Q: The starting design is a 93-residue minibinder against the chaperone modulatory protein CbpM from Alphaproteobacteria.

Target sequence: MTQVFTLTETVSQITRLTEIRLSAYIEAEAVTPAQSESGPLFDRADLARLDLLCELDDLYDLGPDGLAVLISVLDQLHSARADRQALLDAISTEPPEVRARIAAALIAGDGEPEGET

Starting binder sequence: SSKKDLKDILKLAYKIMKKGKKGVKESEKKKIKKIVKKYFGDEEKYVNMSDKELDKLEEKYYKELLKTKDPGEKARLLIKIVLLVLLKIAKNN

A model of the two together, with the target as the first chain:
Amino acid sequence: MTQVFTLTETVSQITRLTEIRLSAYIEAEAVTPAQSESGPLFDRADLARLDLLCELDDLYDLGPDGLAVLISVLDQLHSARADRQALLDAISTEPPEVRARIAAALIAGDGEPEGET
Amino acid sequence: SSKKDLKDILKLAYKIMKKGKKGVKESEKKKIKKIVKKYFGDEEKYVNMSDKELDKLEEKYYKELLKTKDPGEKARLLIKIVLLVLLKIAKNN
């Protein structure tokens, strides 16, 4: 069950956020809320992103376009690293024979790129 | 200042990323390399890194970014991360 927030609820939940700032972030595609008949809807991930956007915008005065680029870069790094780390964490607790089977299955299935330290 | 440099590098990144696969101009490559030398102290080492080496270094700086509280240090780490991404794009285009 995914909790969603309207535009008004989202603005009220984030102290530094205004409707003007939110509109600018949507226009720049720094946040992409779901669309509905009653307007945009934001989930918890969108709220976390908006909180970060406000912090970076306040610290560095980047403007919506600069912020969108920065968020895109950070999202690519975060998503790829999080996926790889989650896989490594799951594998690291398995016995060697199970790890070998997982590795073989991933090779056969052409799975996600895997990183080792 | 690091704040000014962050704004400048993000404007450059925006232009390069928005152009897609049209390639990176030589003037843009020169600017990237100059900023790399400023922030890393060496240009040639980083220009010659493979994509995998660049990815590893990006992850290192991202982990440091998550632990860093000082805005000036955050800006320096952000600049380094964006520069490594731009180097990768410039080498492959």

How does the binder sit?

A: All structures and binding outcomes here are computed, not measured. Three binder helices meet a mostly helical surface. In helix 1, Lys3 and Leu6 rest against target Tyr60, Lys7 forms a salt bridge with target Asp61, Leu10 covers target Leu62, Gly66 and Leu70, and Tyr14 meets target Asp65 and Val69.

In helix 4, Glu58 touches target Leu77, while Tyr62 lies against target Leu74, His78 and Arg81, hydrogen bonding to the histidine. In helix 5, Pro71, Ala75 and Leu78 gather around target Tyr60, and Val85 meets target Val73.

Q: Taking this as the current lead, what does the binder replacement Leu6Pro do to affinity?

A: It reduces predicted affinity. Leu6 rests against target Tyr60, whereas the proline design has no reliable placement. Proline lacks a backbone amide hydrogen, so it probably disrupts helix 1 as well as removing a hydrophobic contact.

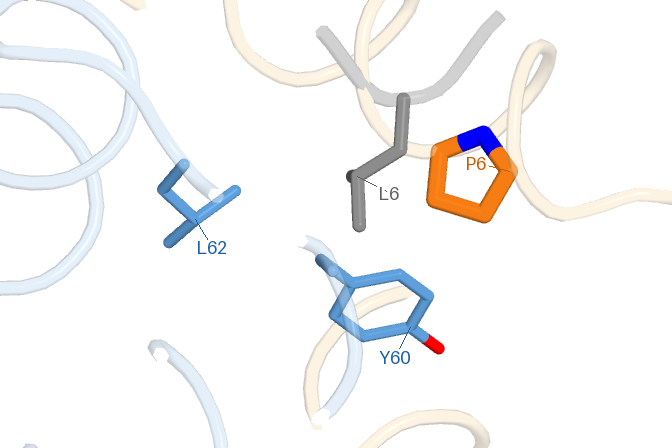
Leu6Pro, with the old side chain in gray, the new one in orange, and target Tyr60 and Leu62 in blue. Only one of the repeated predictions is pictured each time, with dashes for its possible hydrogen bonds; the text counts only contacts that most of the models share.

Q: Does Leu10Gly + Tyr62Phe + Lys74Phe bind more tightly or more loosely than the current lead?

A: More loosely, by prediction, with no dependable pose. Glycine removes the side chain covering target Leu62, Gly66 and Leu70, Phe62 lacks a hydroxyl to offer target His78, and Phe74 adds bulk where lysine grazes target Tyr60. Any of these could contribute.

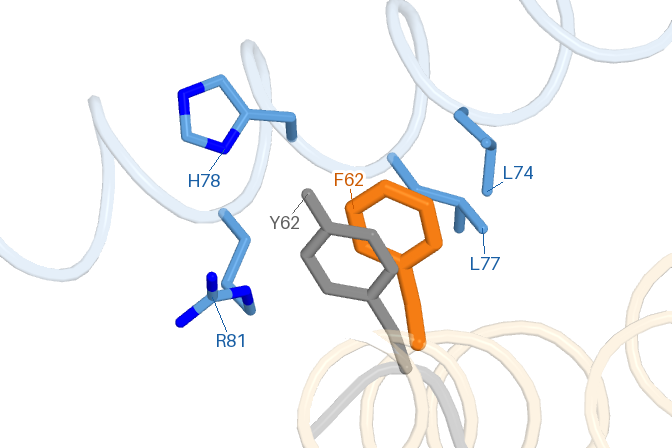
Tyr62Phe laid onto the earlier design's pose, with target Leu74, Leu77, His78 and Arg81.

Q: What does Ala75Trp do to binding?

A: It weakens modelled binding. Ala75 fits against target Tyr60 and shares a backbone hydrogen bond with it. The tryptophan design cannot be placed confidently, which suggests too little room for a large ring.

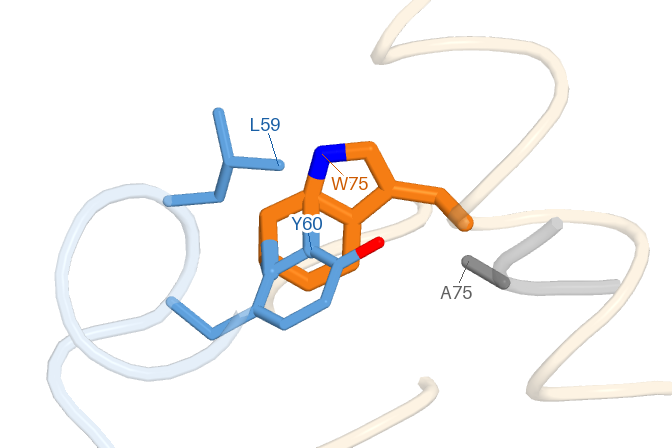
Ala75Trp beside target Leu59 and Tyr60.

Q: How does Ile81Phe affect affinity?

A: Computed affinity falls. Ile81, in helix 5, only brushes target Val73 and Leu77, yet phenylalanine leaves the pose uncertain. Those light contacts do not explain it, though the ring might disturb the binder's own packing.

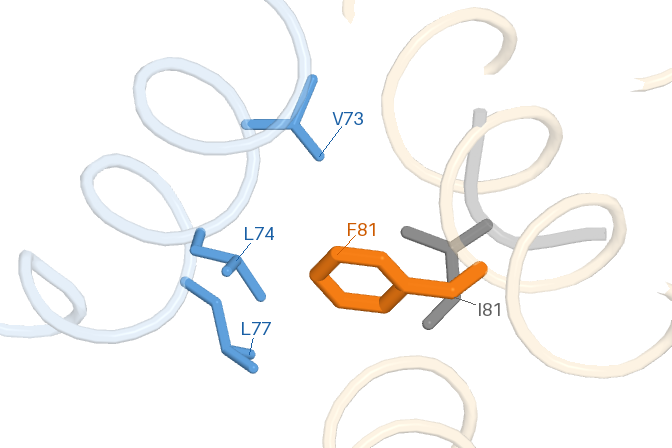
Ile81Phe with target Val73, Leu74 and Leu77.

Q: Is Leu65Tyr tighter or looser than the current lead?

A: It is predicted to be far tighter, and becomes the current lead. Leu65, in helix 4, grazes target Leu74, while tyrosine also reaches target Leu52 and Leu56. The ring may cover this hydrophobic patch better, although such light contacts hardly account for so large a gain.

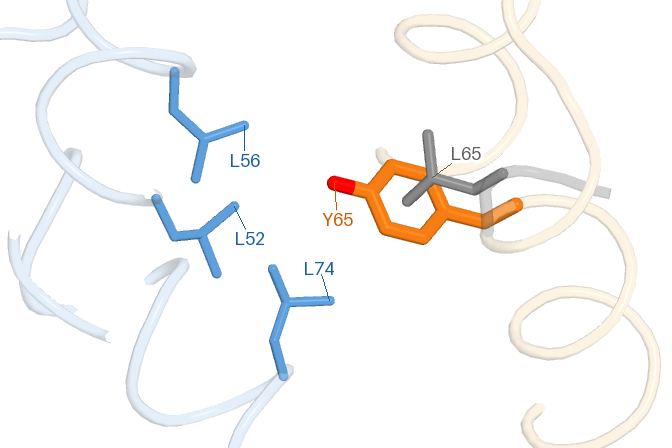
Leu65Tyr with target Leu52, Leu56 and Leu74.

Q: With Tyr65 carried forward, what does Lys52Ile + Ala75Glu do to binding?

A: It greatly weakens predicted binding, and no trustworthy pose emerges. Lys52 has only a glancing contact with target Asp110, while Ala75 sits against target Tyr60. Burying a charge beside that ring is a plausible cause, but the replacements are not separated.

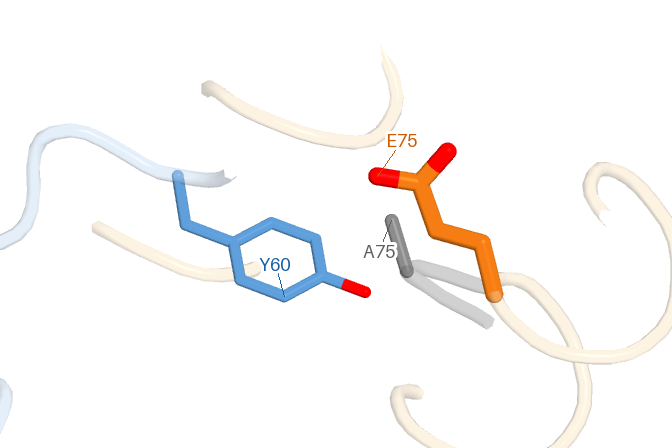
Ala75Glu beside target Tyr60.

Q: What happens to affinity with Met17Gln + Lys52Thr?

A: It drops sharply in the prediction. In the current lead, Met17 lies against target Val69, which the polar glutamine only skims. Thr52 loses the faint contact with target Asp110, and binder Leu78 comes off target Leu74. Reduced hydrophobic packing may be responsible.

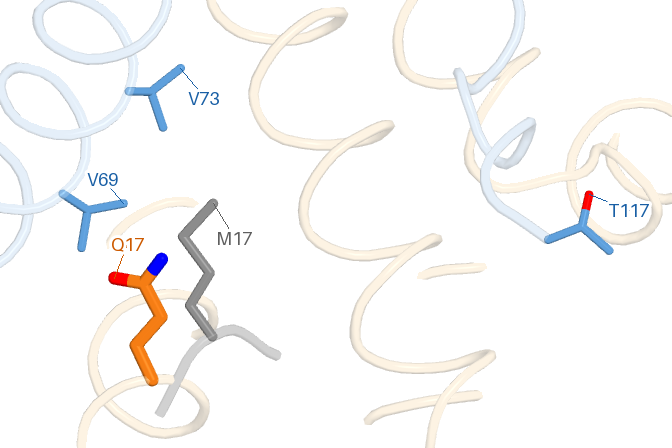
Met17Gln with target Val69 and Val73.

Q: Does Lys3Phe + Asp51Glu + Tyr62His bind more tightly or more loosely?

A: Far more loosely, as modelled, and its placement is unresolved. Lys3 touches target Tyr60, Asp51 has no lasting target contact, and Tyr62 spans target Leu74, Leu77, His78 and Arg81. The smaller, more polar histidine may cover that stretch poorly, though its share is unknown.

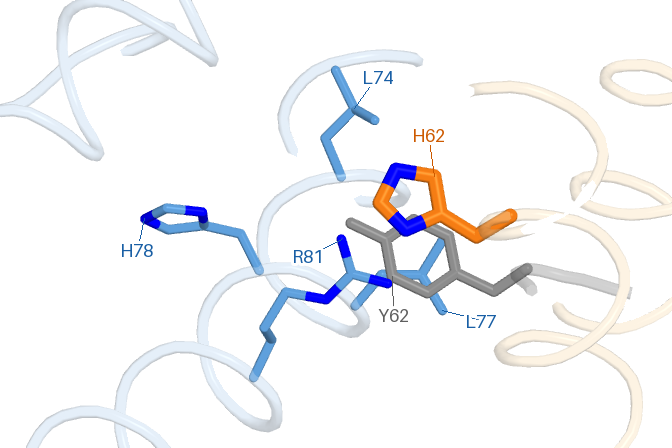
Tyr62His with target Leu74, Leu77, His78 and Arg81.

Q: What does Glu59Gln + Lys63Arg + Tyr65Ile do to binding?

A: It weakens computed binding greatly. Glu59 forms salt bridges with target Arg81 and Arg84, whereas neutral glutamine merely brushes target Leu77 and Ala80. Arg63 loses lysine's light touch on target Arg81, and Ile65 leaves the target's leucine patch. The pose shifts, bringing binder Ile81 against target Leu77, apparently without making up for these losses.

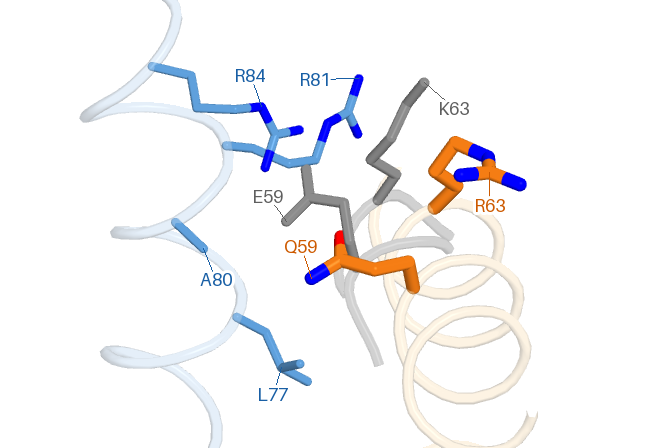
Glu59Gln + Lys63Arg with target Leu77, Ala80, Arg81 and Arg84.

Q: How does Lys74Met + Val85Tyr change affinity?

A: It lowers predicted affinity steeply. Tyr85 presses on target Val73, which valine only grazes in the current lead, but Met74 trades a salt bridge with target Glu55 for slight contact with target Leu52. Some packing appears elsewhere, while binder Leu6, Glu59 and Pro71 lose contacts with target Leu62, Arg84 and Leu59, respectively. A local gain may come at the expense of the wider fit.

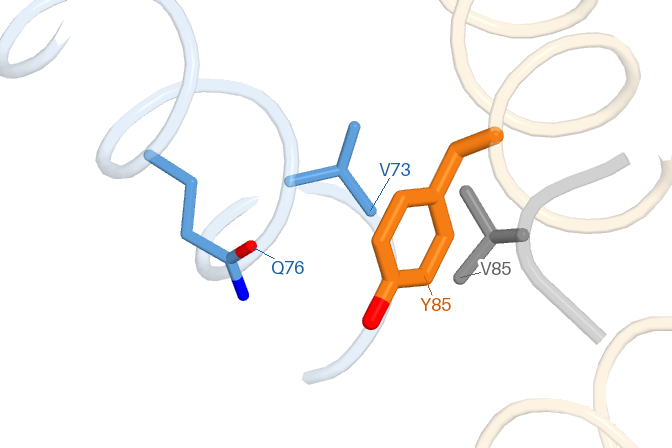
Val85Tyr with target Val73 and Gln76.

Q: Is binding tighter or looser with Leu78Tyr?

A: It is expected to be much looser. Leu78 nestles against target Leu70 and Leu74, and the tyrosine design finds no convincing pose. This central hydrophobic spot probably cannot accommodate a larger ring with a polar tip.

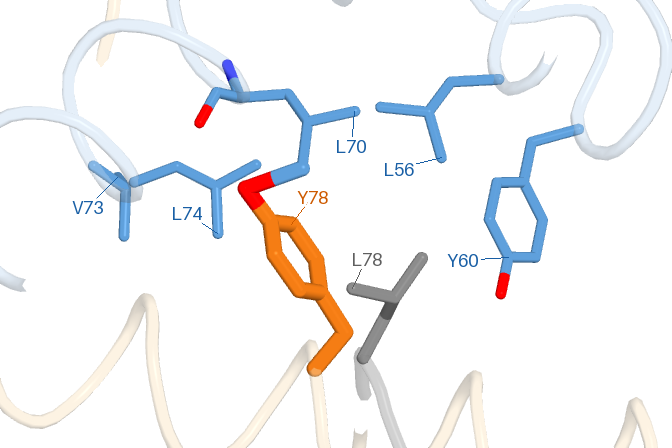
Leu78Tyr among target Leu56, Tyr60, Leu70, Val73 and Leu74.

Q: What does Tyr14Phe + Lys21Gln do to binding?

A: It weakens modelled binding severely. Phe14 keeps target Val69 but loses target Asp65, while binder loop position 21 has no steady target contact either way. Contacts also rearrange elsewhere: binder Pro71, for example, gains target Glu55 but loses target Leu59 and its backbone hydrogen bond with target Tyr60. The cost may therefore go beyond the missing hydroxyl.

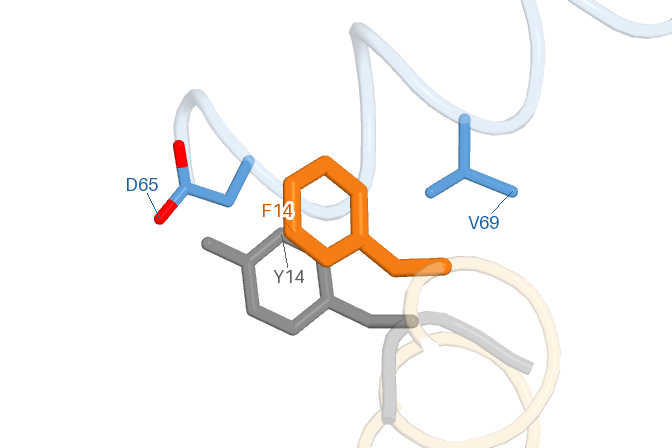
Tyr14Phe with target Asp65 and Val69.

Q: What does Lys3Asn do to affinity?

A: It greatly reduces computed affinity. Asparagine still touches target Tyr60, but the pose shifts. Binder Tyr65 and Pro71 gain packing, while Leu10 loses target Val69, Tyr14 loses target Asp65, and Glu59 loses its salt bridge with target Arg84. Lysine's longer chain may help set the binder's orientation.

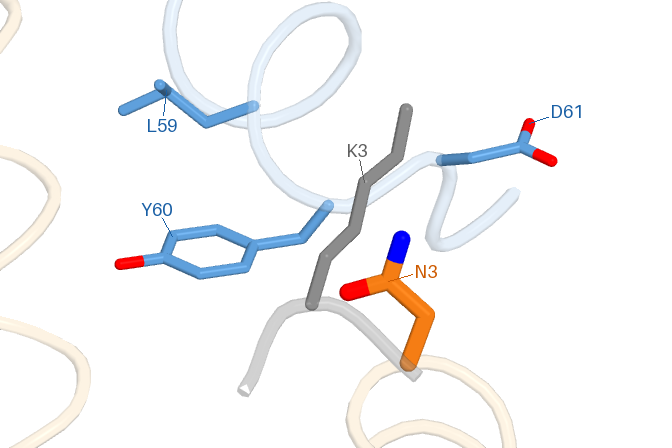
Lys3Asn with target Leu59, Tyr60 and Asp61.

Q: Does Glu59Met + Lys74Ile bind more tightly or more loosely than the current lead?

A: More tightly, by prediction, and it becomes the current lead. Met59 gives up salt bridges with target Arg81 and Arg84 to lie along target Leu77, Ala80 and Arg81. Ile74 exchanges the bridge to target Glu55 for packing against target Tyr60. Binder Leu66 also gains target Arg81, though Leu78 loses target Leu74. Burying nonpolar surface seems to outweigh the lost charge pairs, but neither replacement can be credited alone.

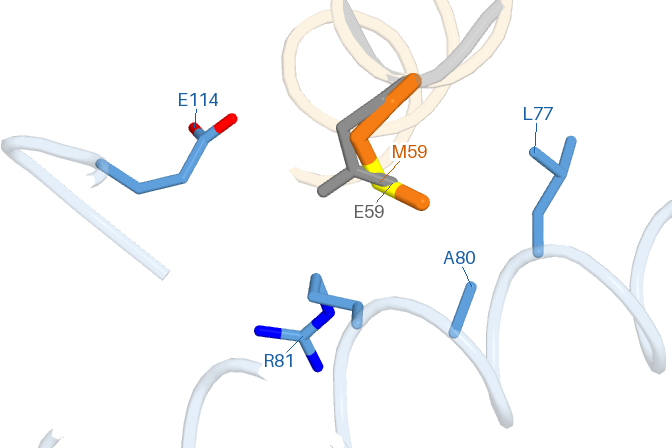
Glu59Met, with the old binder laid onto the new pose, beside target Leu77, Ala80 and Arg81.

Q: On that background, what does Ile9Val + Tyr14Val + Lys63Glu do to binding?

A: It strengthens predicted binding, and all three are carried forward. Lys63 touches target Arg81 and sits near the like charge of target Arg84, whereas glutamate forms salt bridges with both. Val14 retains target Asp65 and Val69, binder position 9 stays off the interface, and Leu10 loses target Val69. The charge reversal is the likeliest explanation, although it is not isolated.

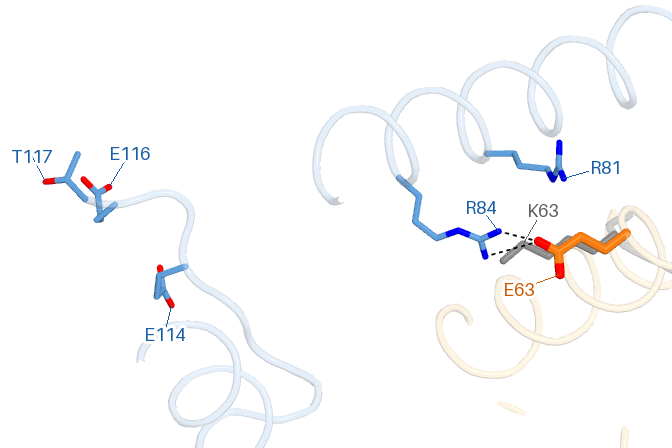
Lys63Glu with target Arg81 and Arg84.

Q: How does Gly72Asp affect affinity?

A: It leaves modelled affinity about the same, so the current lead stays. Neither residue at this helix 5 position holds a target contact. A salt bridge appears between binder Lys52 and target Asp110, without evident benefit.

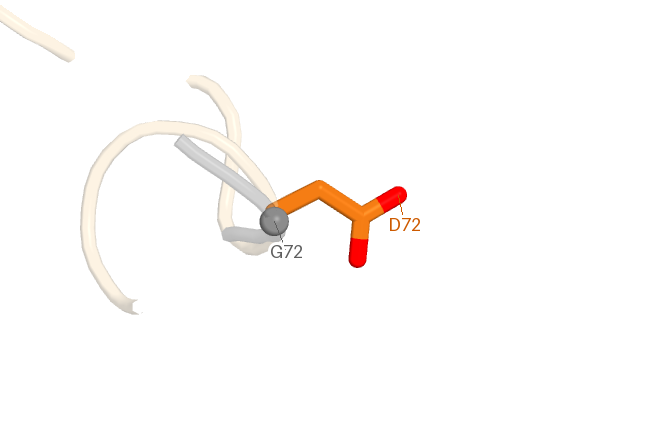
Gly72Asp, with no target residue close enough to draw.

Q: Is Val47Ala + Glu53Gln tighter or looser?

A: Neither; it is predicted to bind about as well, and is not kept. These positions, in binder helices 3 and 4, make no lasting target contact before or after, which probably explains their tolerance.

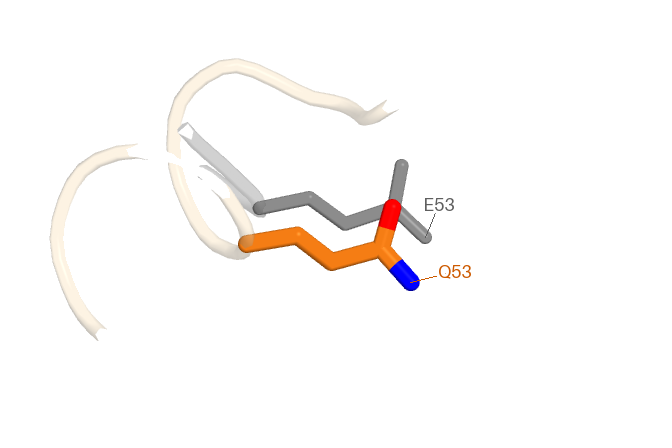
Glu53Gln from the paired replacement, with no target residue in drawing range.

Q: What does Glu53Gln alone do to binding?

A: Nothing notable; computed binding holds steady and the current lead remains. Neither side chain engages the target, so this charge seems dispensable. By comparison with the paired design, Val47Ala also appears to matter little.

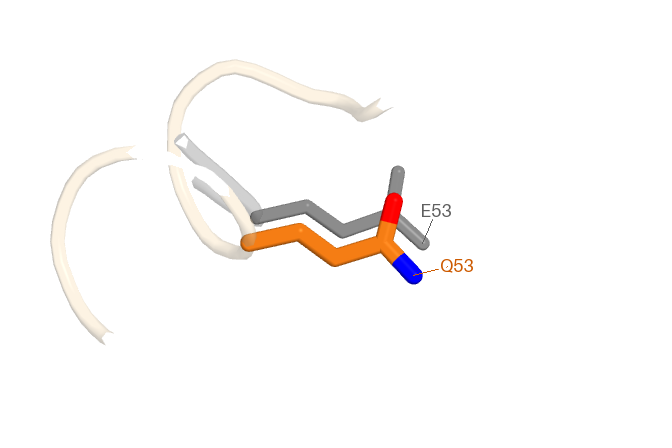
Glu53Gln alone, with no target residue near enough to show.

Q: What does Met59Phe + Glu63Lys + Leu66Phe do to affinity?

A: It reduces predicted affinity sharply. Phe59 only skims target Leu77 and Arg81, where methionine fits closely, and Lys63 loses the salt bridges with target Arg81 and Arg84. Phe66 swaps leucine's packing against target Arg81 for glancing contact with that residue and target His78. Rigid rings and lost charge pairing may both contribute.

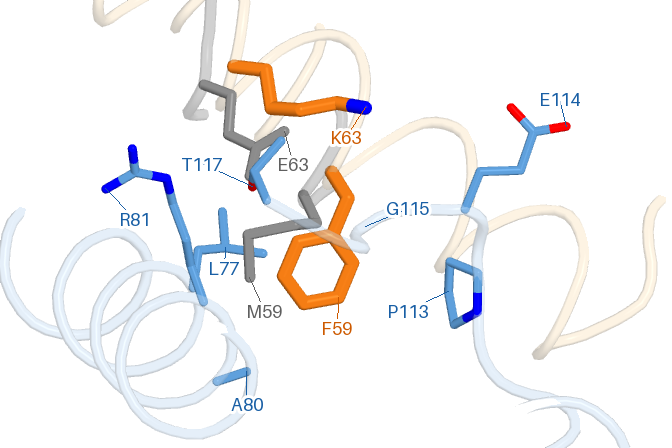
Met59Phe + Glu63Lys with target Leu77, Ala80 and Arg81.

Q: Which design is best overall?

A: The one carrying Ile9Val + Tyr14Val + Glu59Met + Lys63Glu + Leu65Tyr + Lys74Ile. It is predicted to bind far better than the start, with a confidently modelled interface in which Tyr65 now rests against target Leu74.

Final binder sequence: SSKKDLKDVLKLAVKIMKKGKKGVKESEKKKIKKIVKKYFGDEEKYVNMSDKELDKLEMKYYEEYLKTKDPGEIARLLIKIVLLVLLKIAKNN

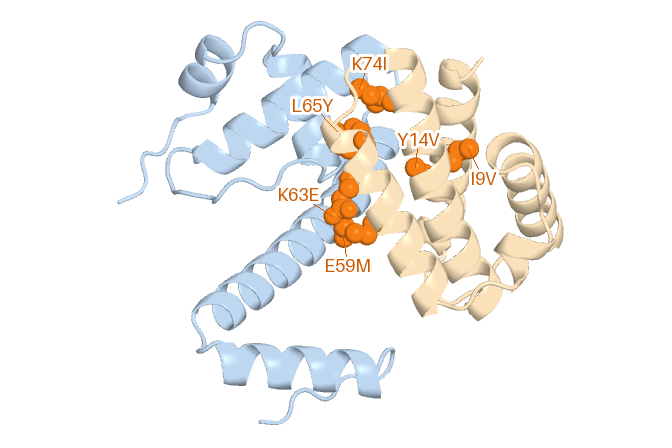
The whole final complex, with the target in pale blue, the binder in pale orange, and side chains that differ from the start as orange spheres.

Q: What does this target want from a binder?

A: The predictions favor closely fitted hydrophobic side chains, flanked by complementary charges. Around target Tyr60, they favor binder Lys3, Leu6, Pro71, Ile74 and a small Ala75. Along the target's hydrophobic face, they favor binder Leu10, Val14, Met17, Leu78 and Val85, with tyrosines at 62 and 65 over target Leu74 and a flexible Met59 against target Leu77 and Ala80. Binder Lys7 pairs with target Asp61, and Glu63 with target Arg81 and Arg84. Of the gains, only Tyr65 is isolated; the others come in combinations.

The predictions disfavor proline at binder position 6, shortening Lys3 to asparagine, and large aromatic rings at 75, 78 or 81. Less certainly, they argue against a positive charge at binder position 63, facing the target's arginines. The replacements at binder positions 47, 53 and 72, which lack steady target contacts, make little predicted difference.